# Editing a minibinder against a flavodoxin-like protein

The target is a bacterial flavodoxin-like domain-containing protein.

Target sequence: MLFTKKRKLQNPHILVAYFSRSGNTRRIAKAICRQTGGTLFEIQPRTPYPPSYEETVAKAREEIQRGYLPALKERAGGMKPYKTVFIGSPNWWGTLAPPAAAFLAEHGLAGRIVVPFCTYGGSGIEELCGTVARLCPQARVLSAFEAYGPKAKTGAVKRQTGKWLRRIGMIR

Starting binder: KKVRLKLNFKGDELDFNQLLKAIIKFFPVKTKDSIEFDSEEDLLKALIKILMKELGEKDEEKAKRIAKRIIKVKKENGELEEI

The predicted pose of the binder on its target:
């Protein structure tokens, strides 16, 4: 029995953690993993958001207004191998979705590089970057990448992701 | 001149698409995925009003900044067009 291992870009020191409800942010997270060789981890709240868009908006708004951090379905495990953690979230009211904020609050990231990325529909991300810095006070937080969510599956966004990854030194 | 705003209710993001549900209550939808406004200025005024009255933003200057960014983003991405 003979098998051929294909060469695959792998970097055991990079984690790409993300929350995504409908896939835009997931597409960016997958592109990061493909280009860096990092490990992909989907952040999921233990109680899923409702399938209805309207119900999700109402729940998310209430959670963000009170600073609620939902329980997560799974932890990413130990952080020891990861020197760089990408954290991805859609833009919810200018900030992280609560599951992404909960991930940062629950995992020890001191001494690591934390790299935010998000998808947006219109609002700025000023509060998102502030929230990441606040939740990761002893991490080195790099400048966030943002992409227009409705165009996340386009070649243009894939190219923007690659240019950004080169600029921050994560790929060649 | 009149402008047409494309509607998109499918996505991860909750920073614009919530406004679309409120917009539909007050403006006739020409197709399932667009609304027309008499001008970009009328769209701006509508977004500010909805942000403040329907979505609870108390700071008018913040509402203006959000509305202007939404218009800018939609124009840059071909989702707001003159007609």
């Amino acid at each position: 029995m003979l098998f051929t291992k294909k060469r695959k870009l792998q970097n055991p020191h990079i984690l790409v953690a993300y929350f995504s409800r409908s896939g835009n942010t997931r597409r960016i997270a997958k592109a990061i993993c493909r280009q860096t060789g990092g490990t992909l981890f989907e952040i999921q709240p233990r109680t899923p958001y409702p399938p209805s868009y309207e119900e999700t908006v109402a729940k998310a708004r209430e959670e963000i207004q009170r600073g609620y951090l939902p329980a997560l379905k799974e932890r990413a495990g130990g952080m020891k191998p990861y020197k760089t953690v990408f954290i991805g979230s859609p833009n919810w009211w200018g900030t992280l979705a609560p599951p992404a904020a909960a991930f940062l609050a629950e995992h020890g990231l001191a001494g690591r590089i934390v790299v935010p990325f998000c998808t947006y529909g219109g609002s700025g991300i000023e509060e998102l970057c502030g929230t990441v810095a606040r939740l990761c006070p002893q991490a080195r937080v790099l400048s966030a990448f943002e992409a227009y969510g409705p165009k996340a599956k386009t070649g243009a966004v894939k190219r923007q992701t690659g240019k950004w990854l080169r600029r921050i030194g994560m790929i060649r | 001149k009149k402008v047409r705003l494309k509607l998109n209710f499918k996505g991860d993001e909750l920073d614009f698409n919530q406004l679309l549900k409120a917009i539909i209550k007050f403006f006739p939808v020409k197709t399932k995925d667009s609304i027309e406004f008499d001008s970009e200025e009328d769209l701006l005024k509508a977004l500010i009003k909805i942000l403040m009255k329907e979505l609870g933003e108390k700071d008018e200057e913040k509402a203006k900044r959000i509305a202007k960014r939404i218009i800018k983003v939609k124009k840059e991405n071909g989702e707001l067009e003159e007609i």

Every structure and every effect on binding described here is computed, not measured.

## Aspartate in place of Glu13, glutamate in place of Asp15, tyrosine in place of Asn17

The binder's loop residue Glu13 hydrogen-bonds to the target's Asn24 and Thr119. In the first helix, Asp15 grazes target Trp93, and Asn17 rests against target Tyr53. How should these edits affect complex formation?

It is predicted to be favoured, so this variant becomes the template, the design that further edits build on. Asp13 hydrogen-bonds to the target's Asn91, Ser123 and the backbone from Gly121 to Ser123. Glu15 lies against target Trp93, and Tyr17 reaches Val57 as well as Tyr53. A short carboxylate plausibly suits that glycine-rich loop, though no edit can be credited alone.

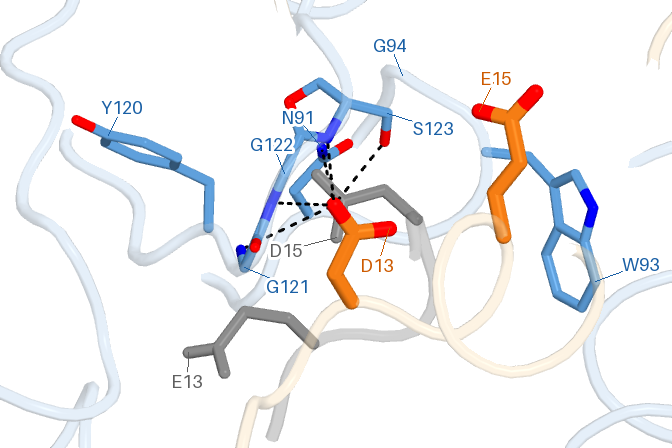
Aspartate in place of Glu13 and glutamate in place of Asp15 near target Asn91, Trp93 and Gly121 to Ser123, with old side chains gray, new ones orange and target residues blue. In every panel, a dashed line is a polar contact in that particular model; the discussion ignores those that don't recur across predictions.

## Histidine in place of Asn77

Asn77, in the binder's third helix, touches the target's Tyr148 and Lys151. What consequence does histidine here have for binding?

Essentially none is predicted, and the template stands. His77 still meets Tyr148 and bonds to Lys151 through its own backbone, an interaction that needs no particular side chain.

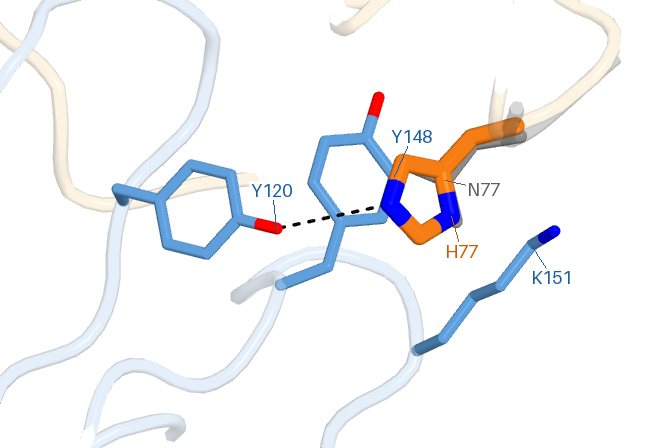
Histidine in place of Asn77, beside target Tyr148 and Lys151.

## Methionine in place of Leu14

Leu14, in the binder's first helix, sits among the target's Thr56, Val57, Trp92 and Trp93. Keep or toss methionine?

Keep: predicted binding improves, and this is the new template. Met14 retains those neighbours, adds target Tyr53 and Ala60, and makes a backbone hydrogen bond with Asn91. Its longer, flexible chain probably fills this largely hydrophobic pocket more completely.

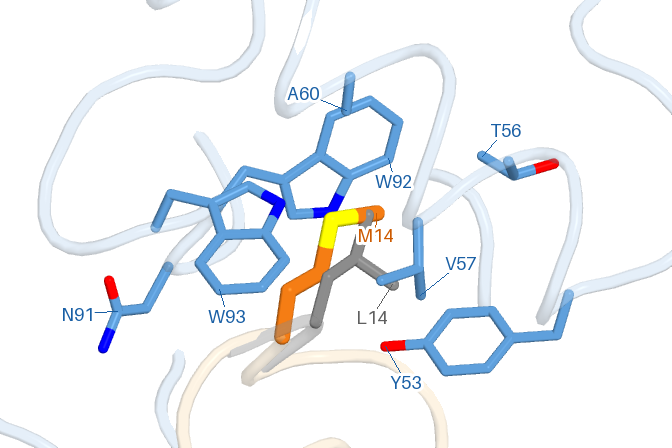
Methionine in place of Leu14, among target Tyr53, Val57, Ala60, Trp92 and Trp93.

## Glutamate in place of Asp13, asparagine in place of Glu15, histidine in place of Asn77

The binder's Asp13 bonds to the target's glycine-rich loop, Glu15 now only brushes target Trp93 and Ser123, and Asn77 meets target Tyr148 and Lys151. Is binding gained or reduced?

Reduced, by prediction, so the edits are dropped. Glu13 keeps the loop bonds, Asn15 touches Trp93, and His77 keeps its partners. However, binder Asp12 and Phe16 lose backbone bonds to target Asn91 and Ser123, perhaps because the longer glutamate displaces its neighbours. Histidine was neutral alone, which points toward position 13 or 15.

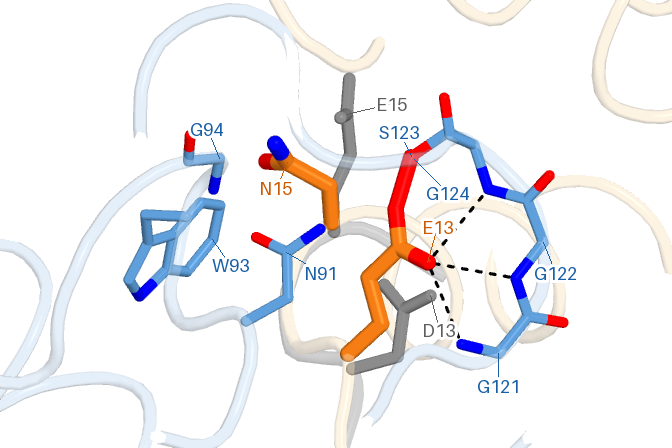
Glutamate in place of Asp13 and asparagine in place of Glu15, near target Asn91, Trp93 and Gly121 to Gly124.

## Serine in place of Asp12, aspartate in place of Ile70, leucine in place of Lys74

The binder's loop residue Asp12 hydrogen-bonds to the target's Ser22, Asn24 and Asn91. In the third helix, Ile70 touches target Gly122, and Lys74 bonds to target Gly121 and Tyr148. Is this variant better, worse or the same as the template?

Worse in predicted binding, and it is set aside. The binder shifts on the target. Asp70 bonds to target Tyr120, but Ser12 makes only glancing contacts and Leu74 no lasting ones. Losing polar anchors at 12 and 74 may outweigh the gain.

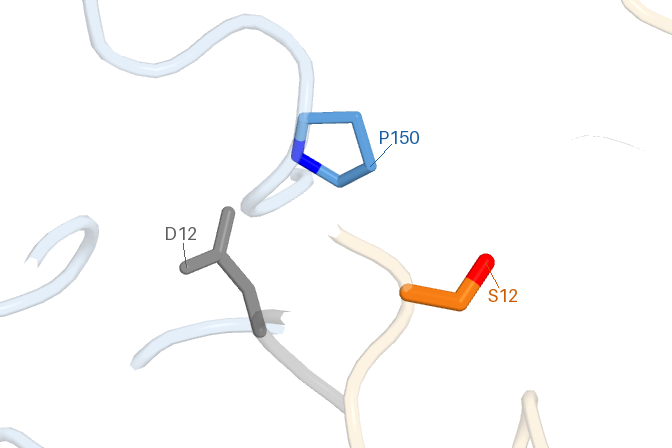
Serine in place of Asp12 near target Pro150, with the old binder overlaid on the new pose.

## Serine in place of Lys10

Lys10, in the binder's loop, scarcely reaches the target's Ser22. Does serine make a better binder than the template?

Yes, it is predicted to, and it is carried forward. Ser10 settles against target Pro150, while binder Asp12 and Asp13 gain hydrogen bonds to target Thr119 and Asn91, respectively. A small residue may let the loop seat more closely.

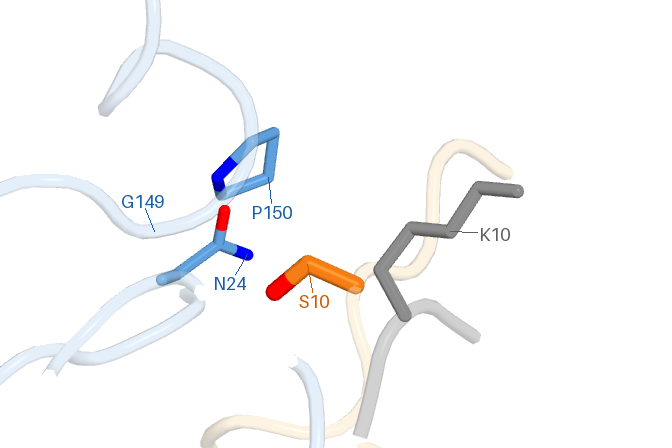
Serine in place of Lys10, near target Asn24, Gly149 and Pro150.

## Proline in place of Ser10, tyrosine in place of Asp12, lysine in place of Asp13, glutamine in place of Arg69

The binder's Ser10 touches target Pro150, both aspartates anchor the loop through hydrogen bonds, and Arg69 in the third helix forms a salt bridge with target Glu146. What should happen to complex formation?

It is predicted to be strongly disfavoured, and the template stays. No reliable binding arrangement emerges, so new contacts cannot be read. Replacing both carboxylates is a plausible cause, but the proline and the removed arginine could also contribute.

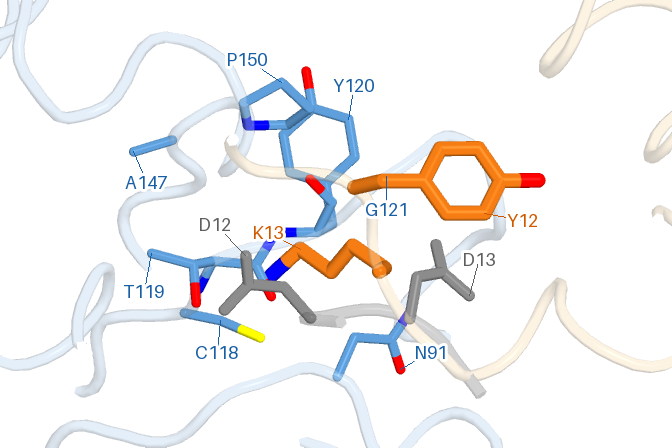
Tyrosine in place of Asp12 and lysine in place of Asp13, overlaid on the template's pose near target Asn91 and Thr119 to Gly121.

## Tyrosine in place of Ser10, valine in place of Tyr17, methionine in place of Asn77

The binder's Ser10 meets target Pro150, Tyr17 covers target Tyr53 and Val57 while bonding to Glu54, and Asn77 sits by target Tyr148 and Lys151. What follows for binding?

It is predicted to become much weaker, so none of these edits is kept. Tyr10 bonds to target Asn24 and Thr119, but binder Asp12 loses its close fit against Asn24 and Tyr120. Val17 retains only Tyr53, and Met77 lies against Tyr148 and Lys151. The ring at 10 may intrude on Asp12's site: new contacts can cost existing ones.

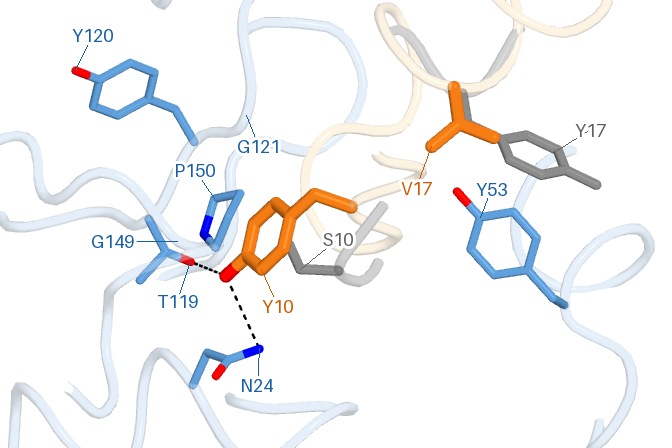
Tyrosine in place of Ser10 and valine in place of Tyr17, with target Asn24, Tyr53, Thr119 and Pro150.

## Histidine in place of Phe9, glutamine in place of Asp12, threonine in place of Ile70 and Glu79

The binder's Phe9 touches target Tyr53, Asp12 bonds to target Ser22, Asn24 and Thr119, and Ile70 skims target Gly122. Glu79, in a loop, bonds to target Tyr148. Keep or toss these edits?

Toss: predicted binding worsens sharply. His9 still meets Tyr53, and Thr70 bonds to Gly122, but Thr79 loses Tyr148. Gln12 keeps those polar partners, yet lacks the charge and the backbone bond to target Asn91. The losses at 12 or 79 might be responsible.

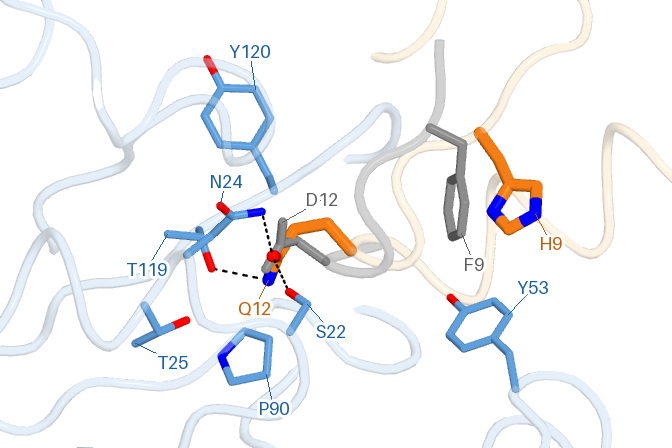
Glutamine in place of Asp12 and histidine in place of Phe9, with target Ser22, Asn24, Tyr53 and Thr119.

## Glutamine in place of Asn8

The binder's loop residue Asn8 rests against target Pro150. Is binding gained or reduced with glutamine?

Neither, according to the prediction, and Asn8 stays. Gln8 makes the same contact, suggesting that either amide length fits.

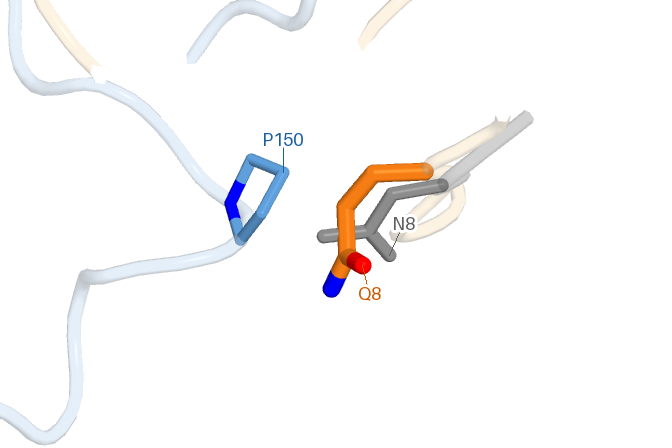
Glutamine in place of Asn8, beside target Pro150.

## Tyrosine in place of Asp13

The binder's Asp13 hydrogen-bonds to target Asn91, Ser123 and the glycine-rich backbone. Is the tyrosine variant better, worse or the same?

It is predicted to bind far worse and is discarded. Tyr13 leans on target Tyr120, Gly121 and Pro150, but all the aspartate's hydrogen bonds vanish. This lone edit suggests that the site needs a compact hydrogen-bond acceptor, for which aromatic surface cannot substitute.

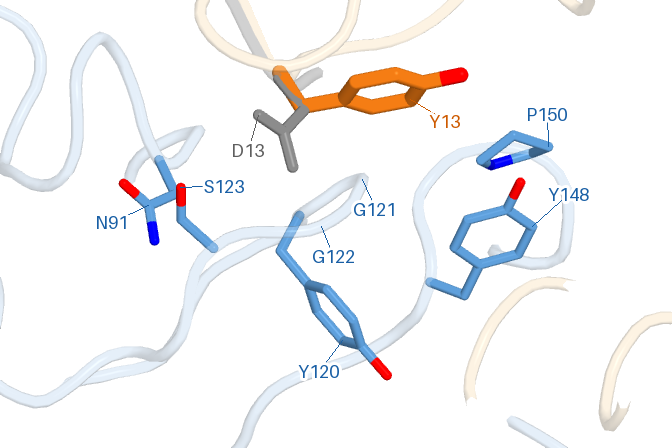
Tyrosine in place of Asp13, near target Tyr120 to Ser123 and Pro150.

## Valine in place of Met14

The binder's Met14 spans the target pocket between Tyr53, Ala60 and the two tryptophans. Would valine give a better binder?

No, a much poorer one is predicted, so methionine remains. Val14 reaches only target Val57, Trp92 and Trp93. The predicted order of methionine, then leucine, with valine well below methionine, suggests that reach matters as well as hydrophobicity.

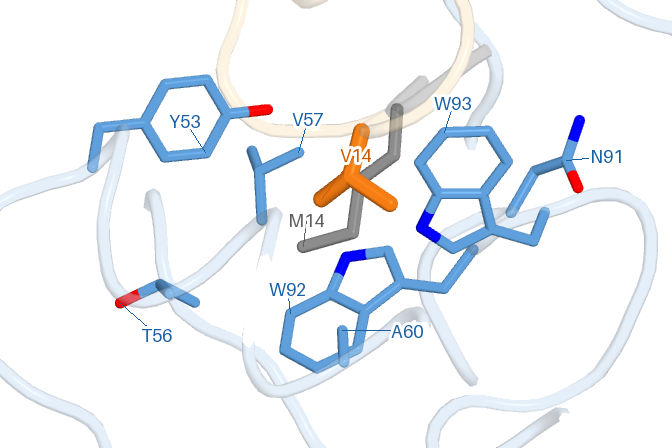
Valine in place of Met14, among target Tyr53, Val57, Ala60, Trp92 and Trp93.

## Valine in place of Gln18

Gln18, in the binder's first helix, contacts target Val57 and Trp93. How should valine affect complex formation?

It is predicted to leave it about unchanged, and the template is retained. Val18 touches only Trp93, so this position's contact with Val57 seems dispensable.

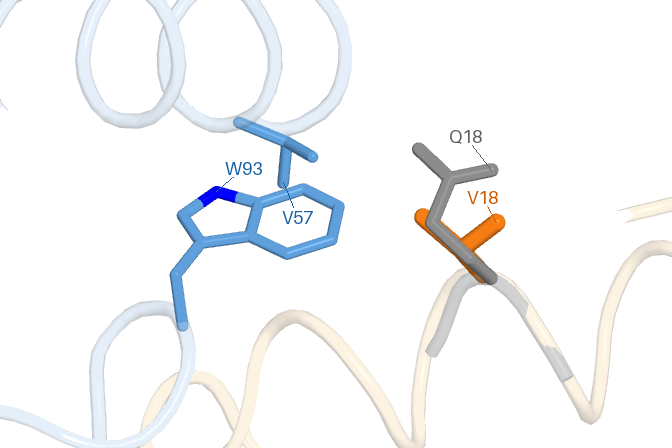
Valine in place of Gln18, beside target Val57 and Trp93.

## Leucine in place of Phe9, methionine in place of Leu20, serine in place of Ile24, histidine in place of Asn77

The binder's Phe9 touches target Tyr53, and Asn77 meets target Tyr148 and Lys151. Its first-helix residues Leu20 and Ile24 make no lasting target contact. What do these edits mean for binding?

It is predicted to become stronger, making this the template. His77 lies against Tyr148 and Lys151, while the other new residues stay clear of the target. Elsewhere, binder Glu15 and Leu55 gain hydrogen bonds to target Ser123 and Arg61, respectively. Histidine alone was neutral earlier, and the edited residues' contacts do not explain the improvement.

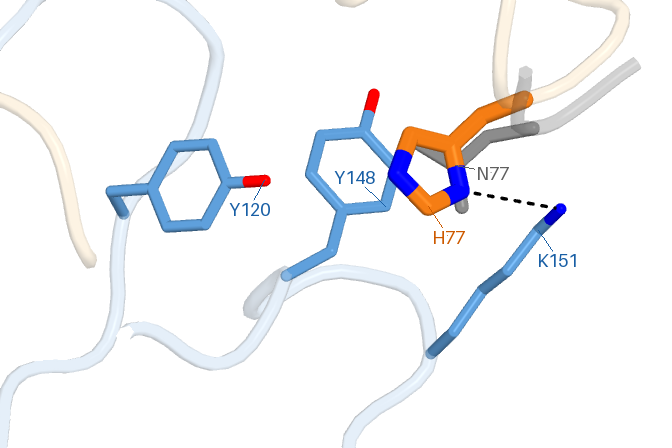
Histidine in place of Asn77, with target Tyr120, Tyr148 and Lys151.

## Phenylalanine in place of Tyr17, leucine in place of Val73, glutamine in place of Glu79

The binder's Tyr17 covers target Tyr53 and Val57. Val73, in the third helix, nestles against target Tyr120, Gly122 and Tyr148, and Glu79 bonds to Tyr148. Keep or toss?

Toss: predicted binding falls steeply, and no dependable arrangement of the complex is found. Leucine might crowd the target's tyrosines, or the lost hydroxyl or charge might matter, but these edits cannot be separated.

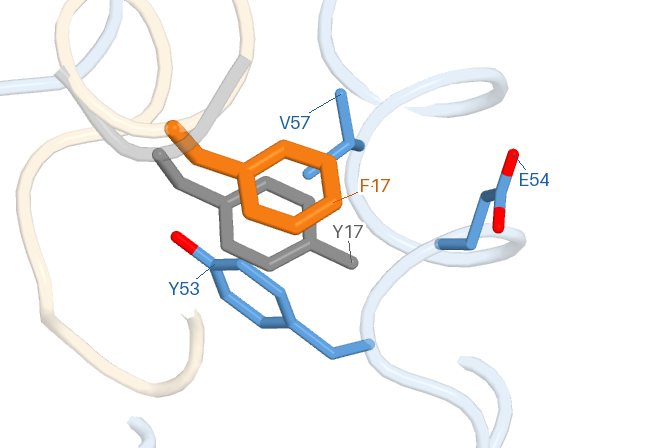
Phenylalanine in place of Tyr17, with target Tyr53, Glu54 and Val57.

## What this target wants

The best design is the template that gained Leu9, Met20, Ser24 and His77, while carrying Ser10, Asp13, Met14, Glu15 and Tyr17 from earlier variants. It is predicted to bind far better than the starting design, with a confidently modelled interface.

Final binder: KKVRLKLNLSGDDMEFYQLMKAISKFFPVKTKDSIEFDSEEDLLKALIKILMKELGEKDEEKAKRIAKRIIKVKKEHGELEEI

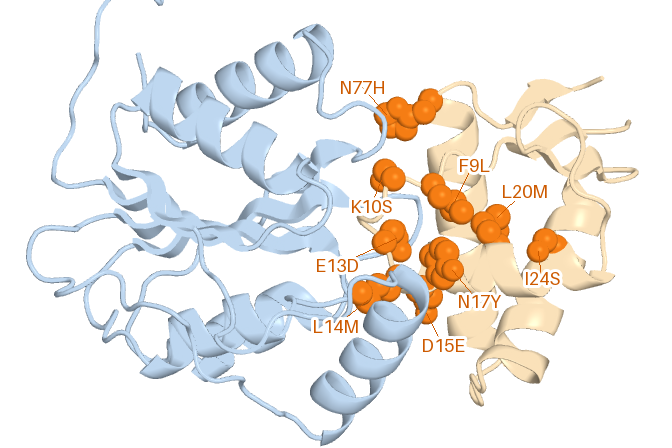
The whole final complex, with the target pale blue, the binder pale orange and side chains that differ from the start as orange spheres.

The predictions favour a small residue at binder position 10, followed by aspartates at 12 and 13. Asp12 bonds to target Ser22, Asn24 and Thr119, and Asp13 to Asn91 and the glycine-rich loop. Position 14 does best with a long, flexible hydrophobic side chain beside target Trp92 and Trp93, while Tyr17 covers target Tyr53 and Val57.

On the other flank, the best design keeps binder Arg69 paired with target Glu146, and Val73, Lys74 and Glu79 around target Tyr148. These, like Asp12 and Tyr17, were edited only in combination, so their individual importance is less certain. Binder positions 8, 18 and 77 tolerate the single edits tried.

The predictions argue most clearly against tyrosine at 13 and valine at 14. More tentatively, they discourage bulk at 10, losing the carboxylate at 12 and removing the polar contacts with target Tyr148.